# Designing a minibinder against an excisionase-family protein

The target was a DNA binding domain-containing protein of the excisionase family, from Actinomycetes.

Target sequence: MQGQVLLTPEQAAERLGLGRTTVYALIGSAELESVKIGRSRRVPVDAVAAYVERLRQAQVWGRA

Starting minibinder: ESREERERRIFARLFPAFDEAARMMLEDELEESGEITDAFIEDVLRDLVREFRKEVSSPELIRLFRRKKRKAILKIAEEVLAAQ

A model of the two together, with the target as the first chain:
Amino acid sequence: MQGQVLLTPEQAAERLGLGRTTVYALIGSAELESVKIGRSRRVPVDAVAAYVERLRQAQVWGRA
Amino acid sequence: ESREERERRIFARLFPAFDEAARMMLEDELEESGEITDAFIEDVLRDLVREFRKEVSSPELIRLFRRKKRKAILKIAEEVLAAQ
Repeated sequence: MQGQVLLTPEQAAERLGLGRTTVYALIGSAELESVKIGRSRRVPVDAVAAYVERLRQAQVWGRA
Repeated sequence: ESREERERRIFARLFPAFDEAARMMLEDELEESGEITDAFIEDVLRDLVREFRKEVSSPELIRLFRRKKRKAILKIAEEVLAAQ
């Protein structure tokens, strides 16, 4: 399987190099999108990429 | 601003955000596994303290954070279980 499109919060934390608590805090502040599939919380891979892109824009690219 | 003032500001910022993070972790665990164990509560506490220590070096503030967070997590777990 090449790639999953929905990650657990733990998998998202691993991808971002962050702690689990930090990922949950980002979800709570709406900085990282999550969805519920049945009873399970998941983080779309797109949401991880979008979060990283916003960090890059804030630090490297400026607000041009 | 002194280091103490900065670290107290960090404490004030992180403390409520970590309560919401802990609540979500406990809610998700209850929904997925049907229970909240003492081992899971200690796992959550360990994660919160680890993240706090990345920003704060004062041993006194770390001990205070751990003590208050353990109490908060236990209360949150009771609330989550009662809402079931």

All structures and outcomes here were computed rather than measured, so every statement about binding is a prediction from a modelled interface.

## Contacts along the target's helix

The first candidate combined L48->K and E51->D in the binder's second helix, where L48 had rested against target T21 and E51 had hydrogen-bonded to target T22. It ranked worse, and the starting design remained the parent sequence. K48 hydrogen-bonded to target T21, but D51 only grazed target G19, T21 and T22. A long, charged side chain at 48 may have kept the shorter acid from settling against the target.

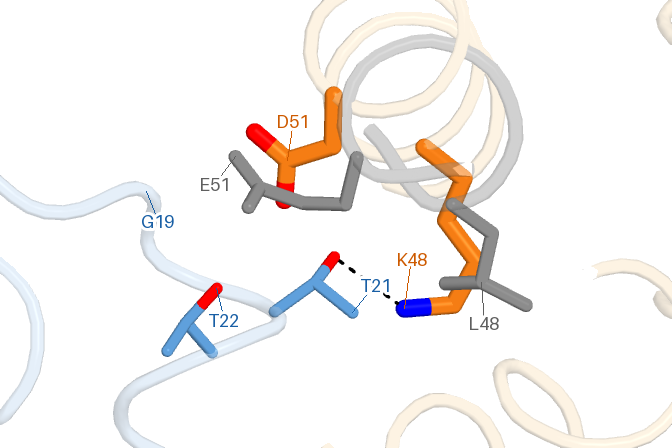
Binder mutations L48->K and E51->D near target G19, T21 and T22, with old side chains gray, new ones orange and target residues blue, as in all the close-ups. These views use one predicted model apiece and draw its polar contacts as dashes; the text follows the consensus of the predictions, so the two can differ.

Next came M24->Y and D43->I. M24, in the binder's first helix, had lain against target Y24, I27 and R41, while D43, in the second, had formed a salt bridge with target R20. The predicted loss was large. The new tyrosine kept the methionine's partners and reached target G28, but I43 made no lasting contact, and binder D47 also lost its bridge to R20. Leaving that arginine without its acidic partners was a plausible cause.

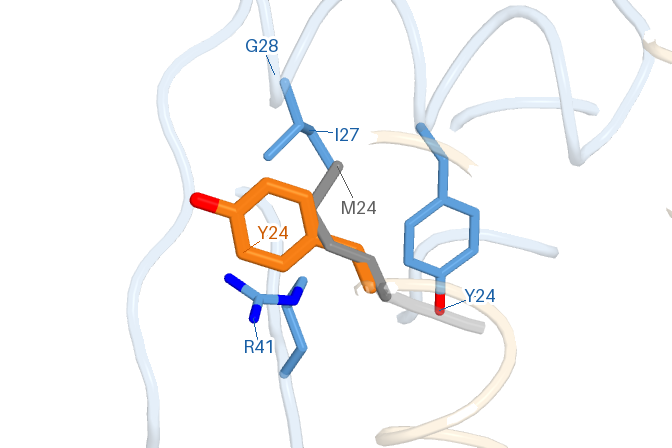
Binder M24->Y beside target Y24, I27, G28 and R41.

## Around the target's basic side chains

E31->R and D47->Y replaced binder acids that had formed salt bridges with target K36 and R20, respectively. The modelled interaction became much weaker, and the binder could not be placed reliably. An arginine facing a lysine might be repelled, and a tyrosine might crowd the target's helix, but neither idea could be checked.

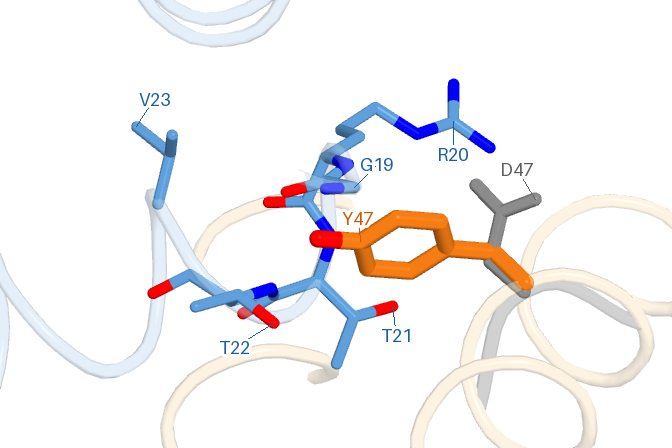
Binder D47->Y, overlaid on the parent's pose, near target G19, R20, T21, T22 and V23.

M25->V and D28->E both lay in the binder's first helix. M25 had leaned on target R20 and Y24, and D28 had hydrogen-bonded to target Y24 while forming a salt bridge with R41. This candidate ranked far worse and yielded no trustworthy complex. Glutamate preserved the charge, so side-chain length or shape probably mattered at one or both positions.

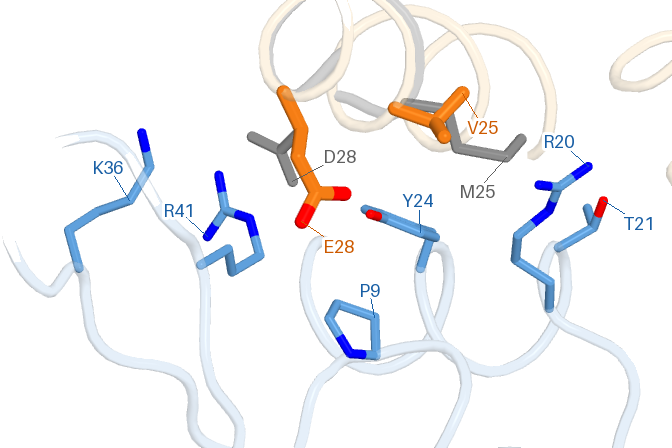
Binder M25->V and D28->E, overlaid on the parent's pose, with target P9, R20, T21, Y24, K36 and R41.

Another candidate paired E31->Y with E51->D, changing the binder residues that had bridged to target K36 and hydrogen-bonded to target T22. The result was a predicted gain, and it became the parent sequence. Y31 lay against target R39 and S40, and binder E27 gained a salt bridge to target R41. D51 now touched target T21 and hydrogen-bonded to both the side chain and backbone of T22. Aspartate suits the first turn of a helix, where backbone NH groups lack partners, which may explain some of the gain.

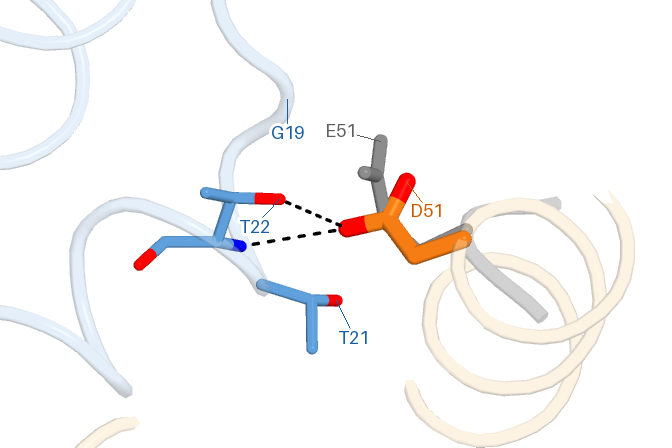
Binder E51->D beside target G19, T21 and T22.

Y31->E, D47->S and K71->A followed. Binder Y31 had contacted target R39 and S40, D47 had bridged to target R20, and K71, in the third helix, had no consistent target partner. The modelled interaction grew stronger, and all three mutations were carried forward. E31 recovered its bridge to target K36, which binder D28 now shared, although the E27 bridge disappeared. S47 hydrogen-bonded to the backbone and side chain of target T21, while A71 stayed out of contact. The small hydroxyl seemed well suited to the start of the target's helix, though its contribution was not isolated.

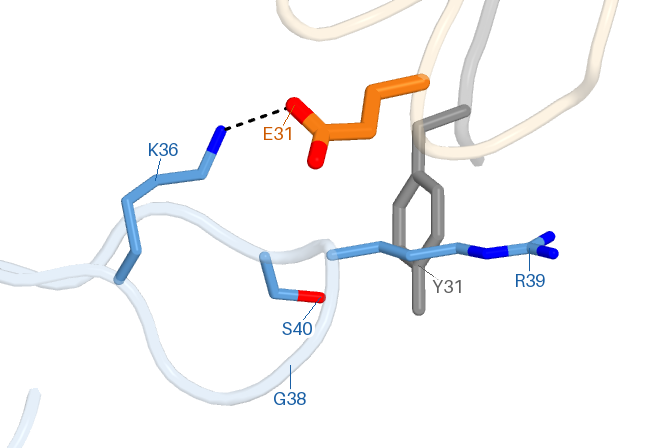
Binder Y31->E with target K36, G38, R39 and S40.

## Packing around target T21 and Y24

A17->I and L48->F enlarged two hydrophobic binder residues. A17 had only brushed target A25, whereas L48 had rested on target T21 and made a backbone hydrogen bond to it. The predicted effect was negative. I17 remained marginal, and F48 touched T21 without the hydrogen bond. Binder F18 lost contact with T21, and S47 lost some of its bonds there, suggesting that the ring crowded this threonine.

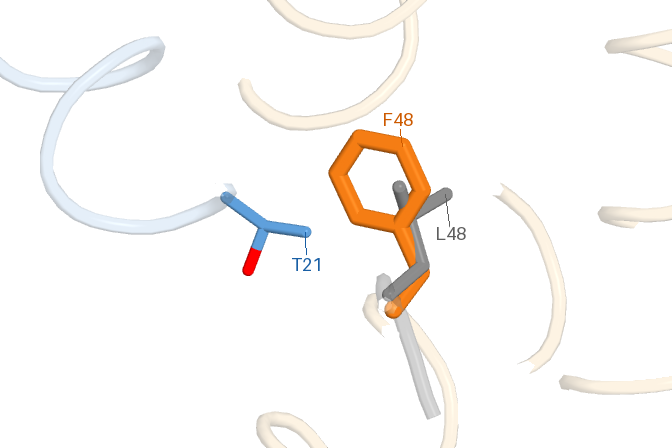
Binder L48->F next to target T21.

In the binder's first helix, M24->L was tested with D28->M. M24 had contacted target Y24, I27 and G28, and D28 had bridged to target K36 and R41 and hydrogen-bonded to Y24. A large predicted loss followed, with no dependable placement of the binder. Removing the negative charge between two basic target residues was the likelier cause.

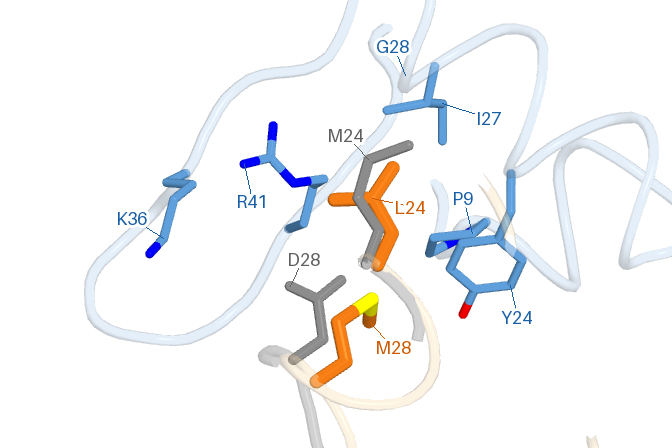
Binder M24->L and D28->M with target P9, Y24, I27, G28, K36 and R41.

E20->V changed a binder residue that had just skimmed target G28, and the accompanying L48->A shortened the side chain resting on target T21. This candidate ranked better and became the parent sequence. V20 was still peripheral, and A48 kept the backbone hydrogen bond while giving up the side-chain packing. Binder F18 reached target A25 and M24 regained target R41, although D28 lost its hydrogen bond to target Y24. Less bulk at 48 may have let the helices settle together, consistent with the losses when lysine or phenylalanine was present, but V20 could also have helped.

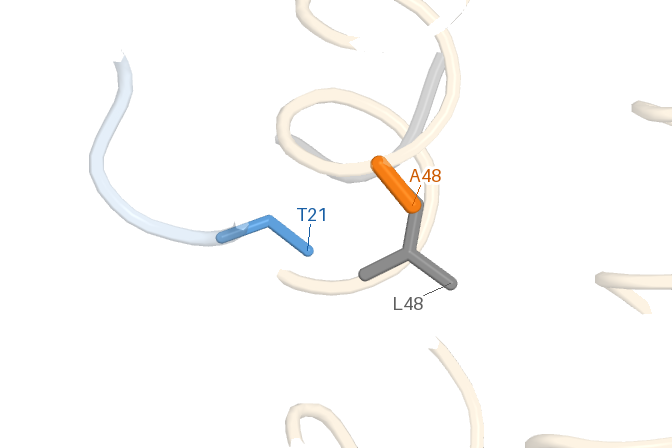
Binder L48->A next to target T21.

A21->Q, E32->K and D43->Q were then made together. Binder A21 had nestled among target T21, Y24 and A25, E32 had touched target R39, and D43 had held target R20 through a salt bridge and a backbone hydrogen bond. The modelled interaction weakened sharply, leaving the binding arrangement uncertain. Crowding at 21, a positive charge near R39 and the loss of an acid at R20 were all possible causes.

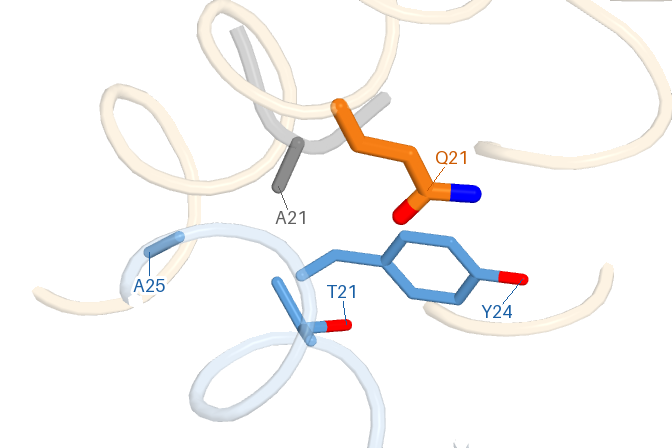
Binder A21->Q among target T21, Y24 and A25.

## The first helix and the target's strands

D28->W and E32->D altered the binder's salt bridges to target K36 and R41 and its contact with target R39, respectively. The predicted effect was strongly negative. W28 lay against target Y24 and R41, binder M24 lost contact with R41, and D32 scarcely reached R39. Aromatic packing apparently could not replace the charge pairing at 28.

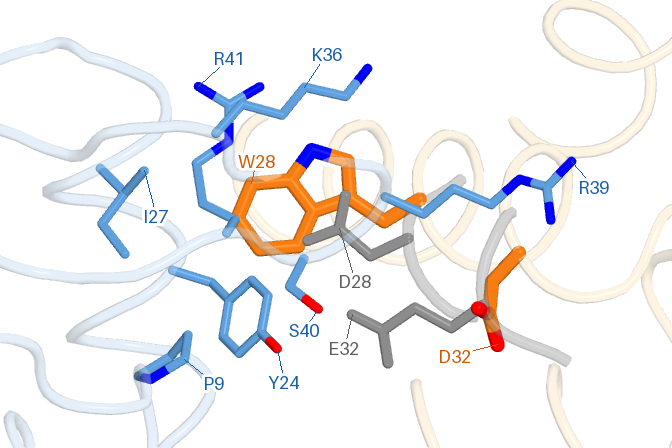
Binder D28->W and E32->D with target P9, Y24, I27, K36, R39, S40 and R41.

With E32->T and K54->R, the changes fell on a binder residue touching target R39 and one at the fringe of target L18 and G19. The ranking was essentially unchanged, and the parent sequence was kept. T32 still touched R39, R54 remained marginal, and binder D28 lost its bridge to target K36. Position 32 evidently did not require an acid, which pointed toward W28 as the main problem in the preceding candidate.

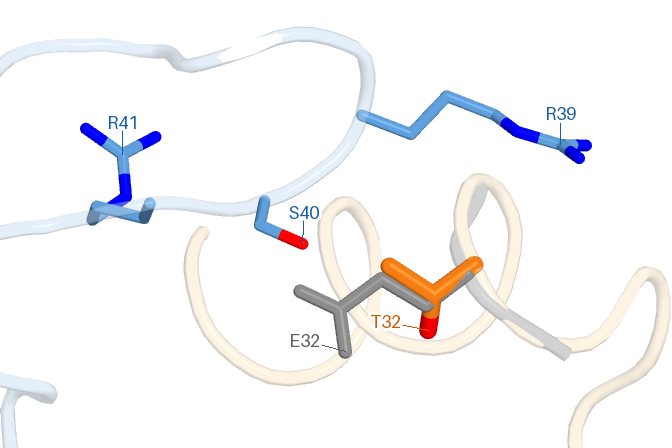
Binder E32->T near target R39, S40 and R41.

M25->Y and D28->Y put tyrosines where the binder had contacted target R20 and Y24 and bridged to target K36 and R41. The candidate ranked much worse. Y25 kept the methionine's partners and added a hydrogen bond to R20, but Y28 made only a glancing contact with target R39. Binder S47 also lost its bond to the target T21 backbone. Again, the missing aspartate was the likeliest explanation.

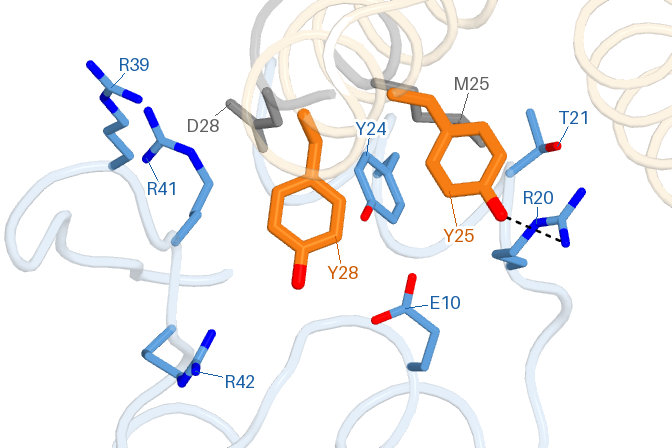
Binder M25->Y and D28->Y with target E10, R20, T21, Y24, R39, R41 and R42.

M24->L returned, this time with D38->P. Binder M24 had rested against target Y24, I27 and R41, while D38, in the second helix, had no regular partner on the target. The predicted effect was neutral, and neither mutation was retained. L24 kept Y24 and I27 but lost R41, and P38 stayed clear of the target. Leucine thus appeared to be an adequate hydrophobic substitute, strengthening the case against the earlier D28->M.

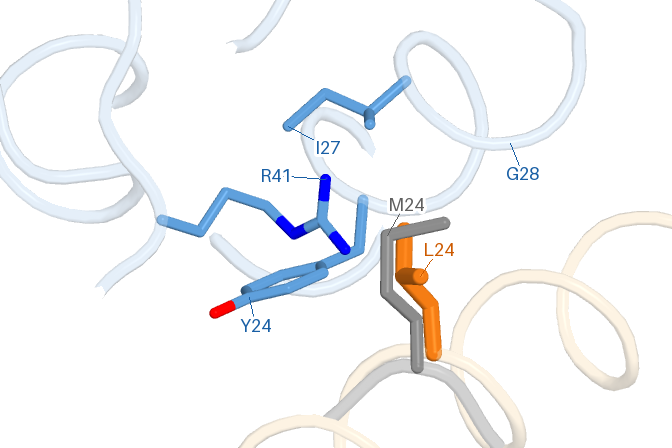
Binder M24->L beside target Y24, I27, G28 and R41.

## The start of the target's helix and its surroundings

A21->L was combined with D51->P. Binder A21 had fitted against target T21, Y24 and A25, and D51 had touched target G19 and hydrogen-bonded to T21 and T22. The predicted loss was large. The binder shifted, L21 lost target T21, and P51 made no sustained contact. Proline cannot reproduce aspartate's side-chain hydrogen bonds and tends to distort helices, while leucine may have been too large for the alanine's space.

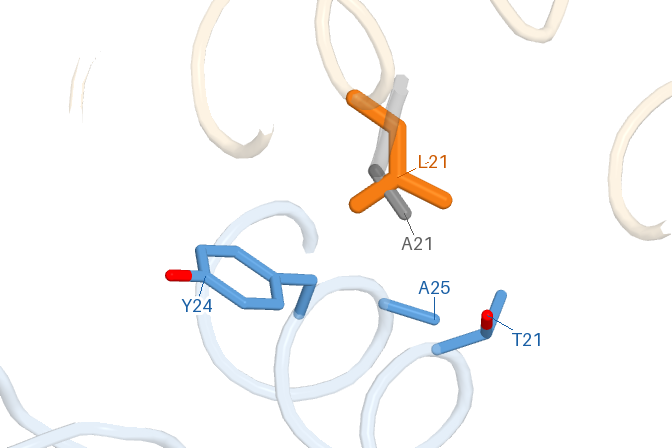
Binder A21->L among target T21, Y24 and A25.

E31->D and D43->N were conservative changes to the binder's salt bridges with target K36 and R20. The modelled interaction stayed about as strong, and the parent sequence stood. D31 kept its bridge but lost contact with target R39, while N43 hydrogen-bonded to R20 and preserved the backbone bond. A short polar residue therefore seemed sufficient at 43, even without a charge.

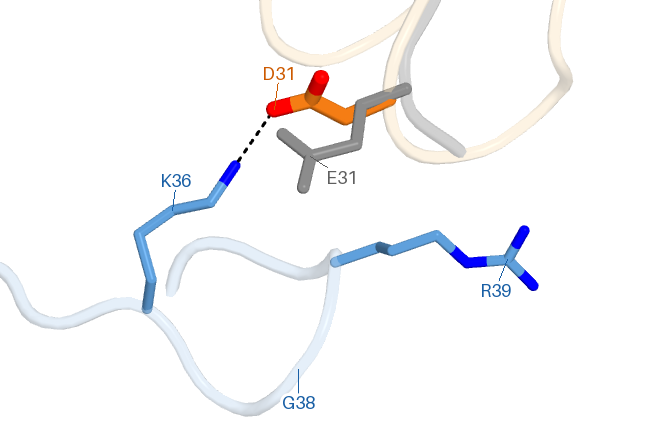
Binder E31->D near target K36, G38 and R39.

S47->T, A48->L and D51->E each enlarged a residue in the binder's second helix. All three positions had hydrogen-bonded to target T21, and D51 also to T22. The candidate ranked far worse, and no reliable complex emerged. Although L48 and E51 had been present in the starting design, the combined bulk probably disrupted the close fit that the smaller residues allowed.

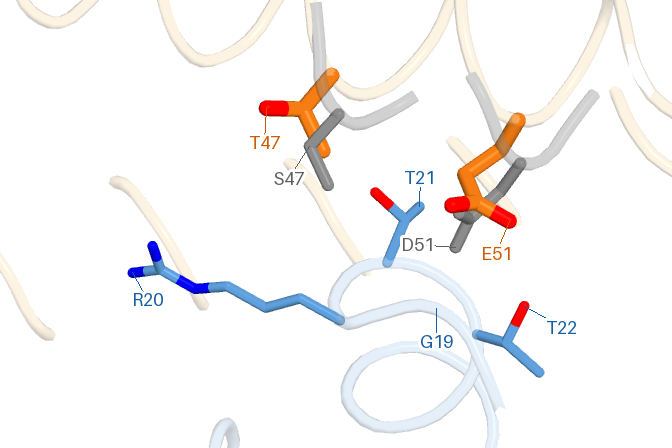
Binder S47->T and D51->E near target G19, R20, T21 and T22.

## What this target wants from a binder

The best design carried E20->V, D47->S, L48->A, E51->D and K71->A, with position 31 back at glutamate. It ranked far better than the start, and its interface was predicted with confidence.

Final sequence: ESREERERRIFARLFPAFDVAARMMLEDELEESGEITDAFIEDVLRSAVRDFRKEVSSPELIRLFRRKKRAAILKIAEEVLAAQ

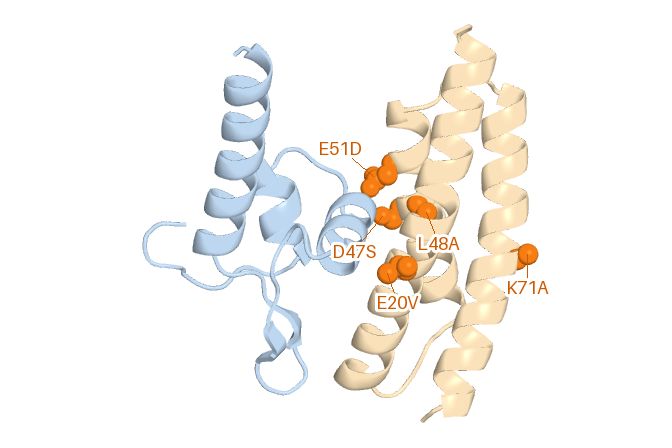
The final complex, with the target pale blue, the binder pale orange and side chains that differ from the start shown as orange spheres.

The predictions favored small residues where the binder's second helix met target T21 and T22: serine at 47 and aspartate at 51 for hydrogen bonding, and alanine at 48 for a close approach. Binder position 43 suited a short polar partner for target R20, either aspartate or asparagine.

In the first helix, they favored a hydrophobic face of F18, A21, M24 and M25 against the target's helix, with alanine kept at 21 and leucine tolerated at 24. Aspartate at 28, facing target K36 and R41, looked especially important, since every candidate that replaced it ranked far worse, even with glutamate. Binder positions 31 and 32 were more forgiving.

The changes to avoid, on these predictions, were replacing D28, adding bulk at 21, 47 or 48, putting proline at 51, and placing positive charges at 31 or 32, opposite the target's basic residues. Because every candidate carried more than one mutation, these preferences remained inferences from combinations.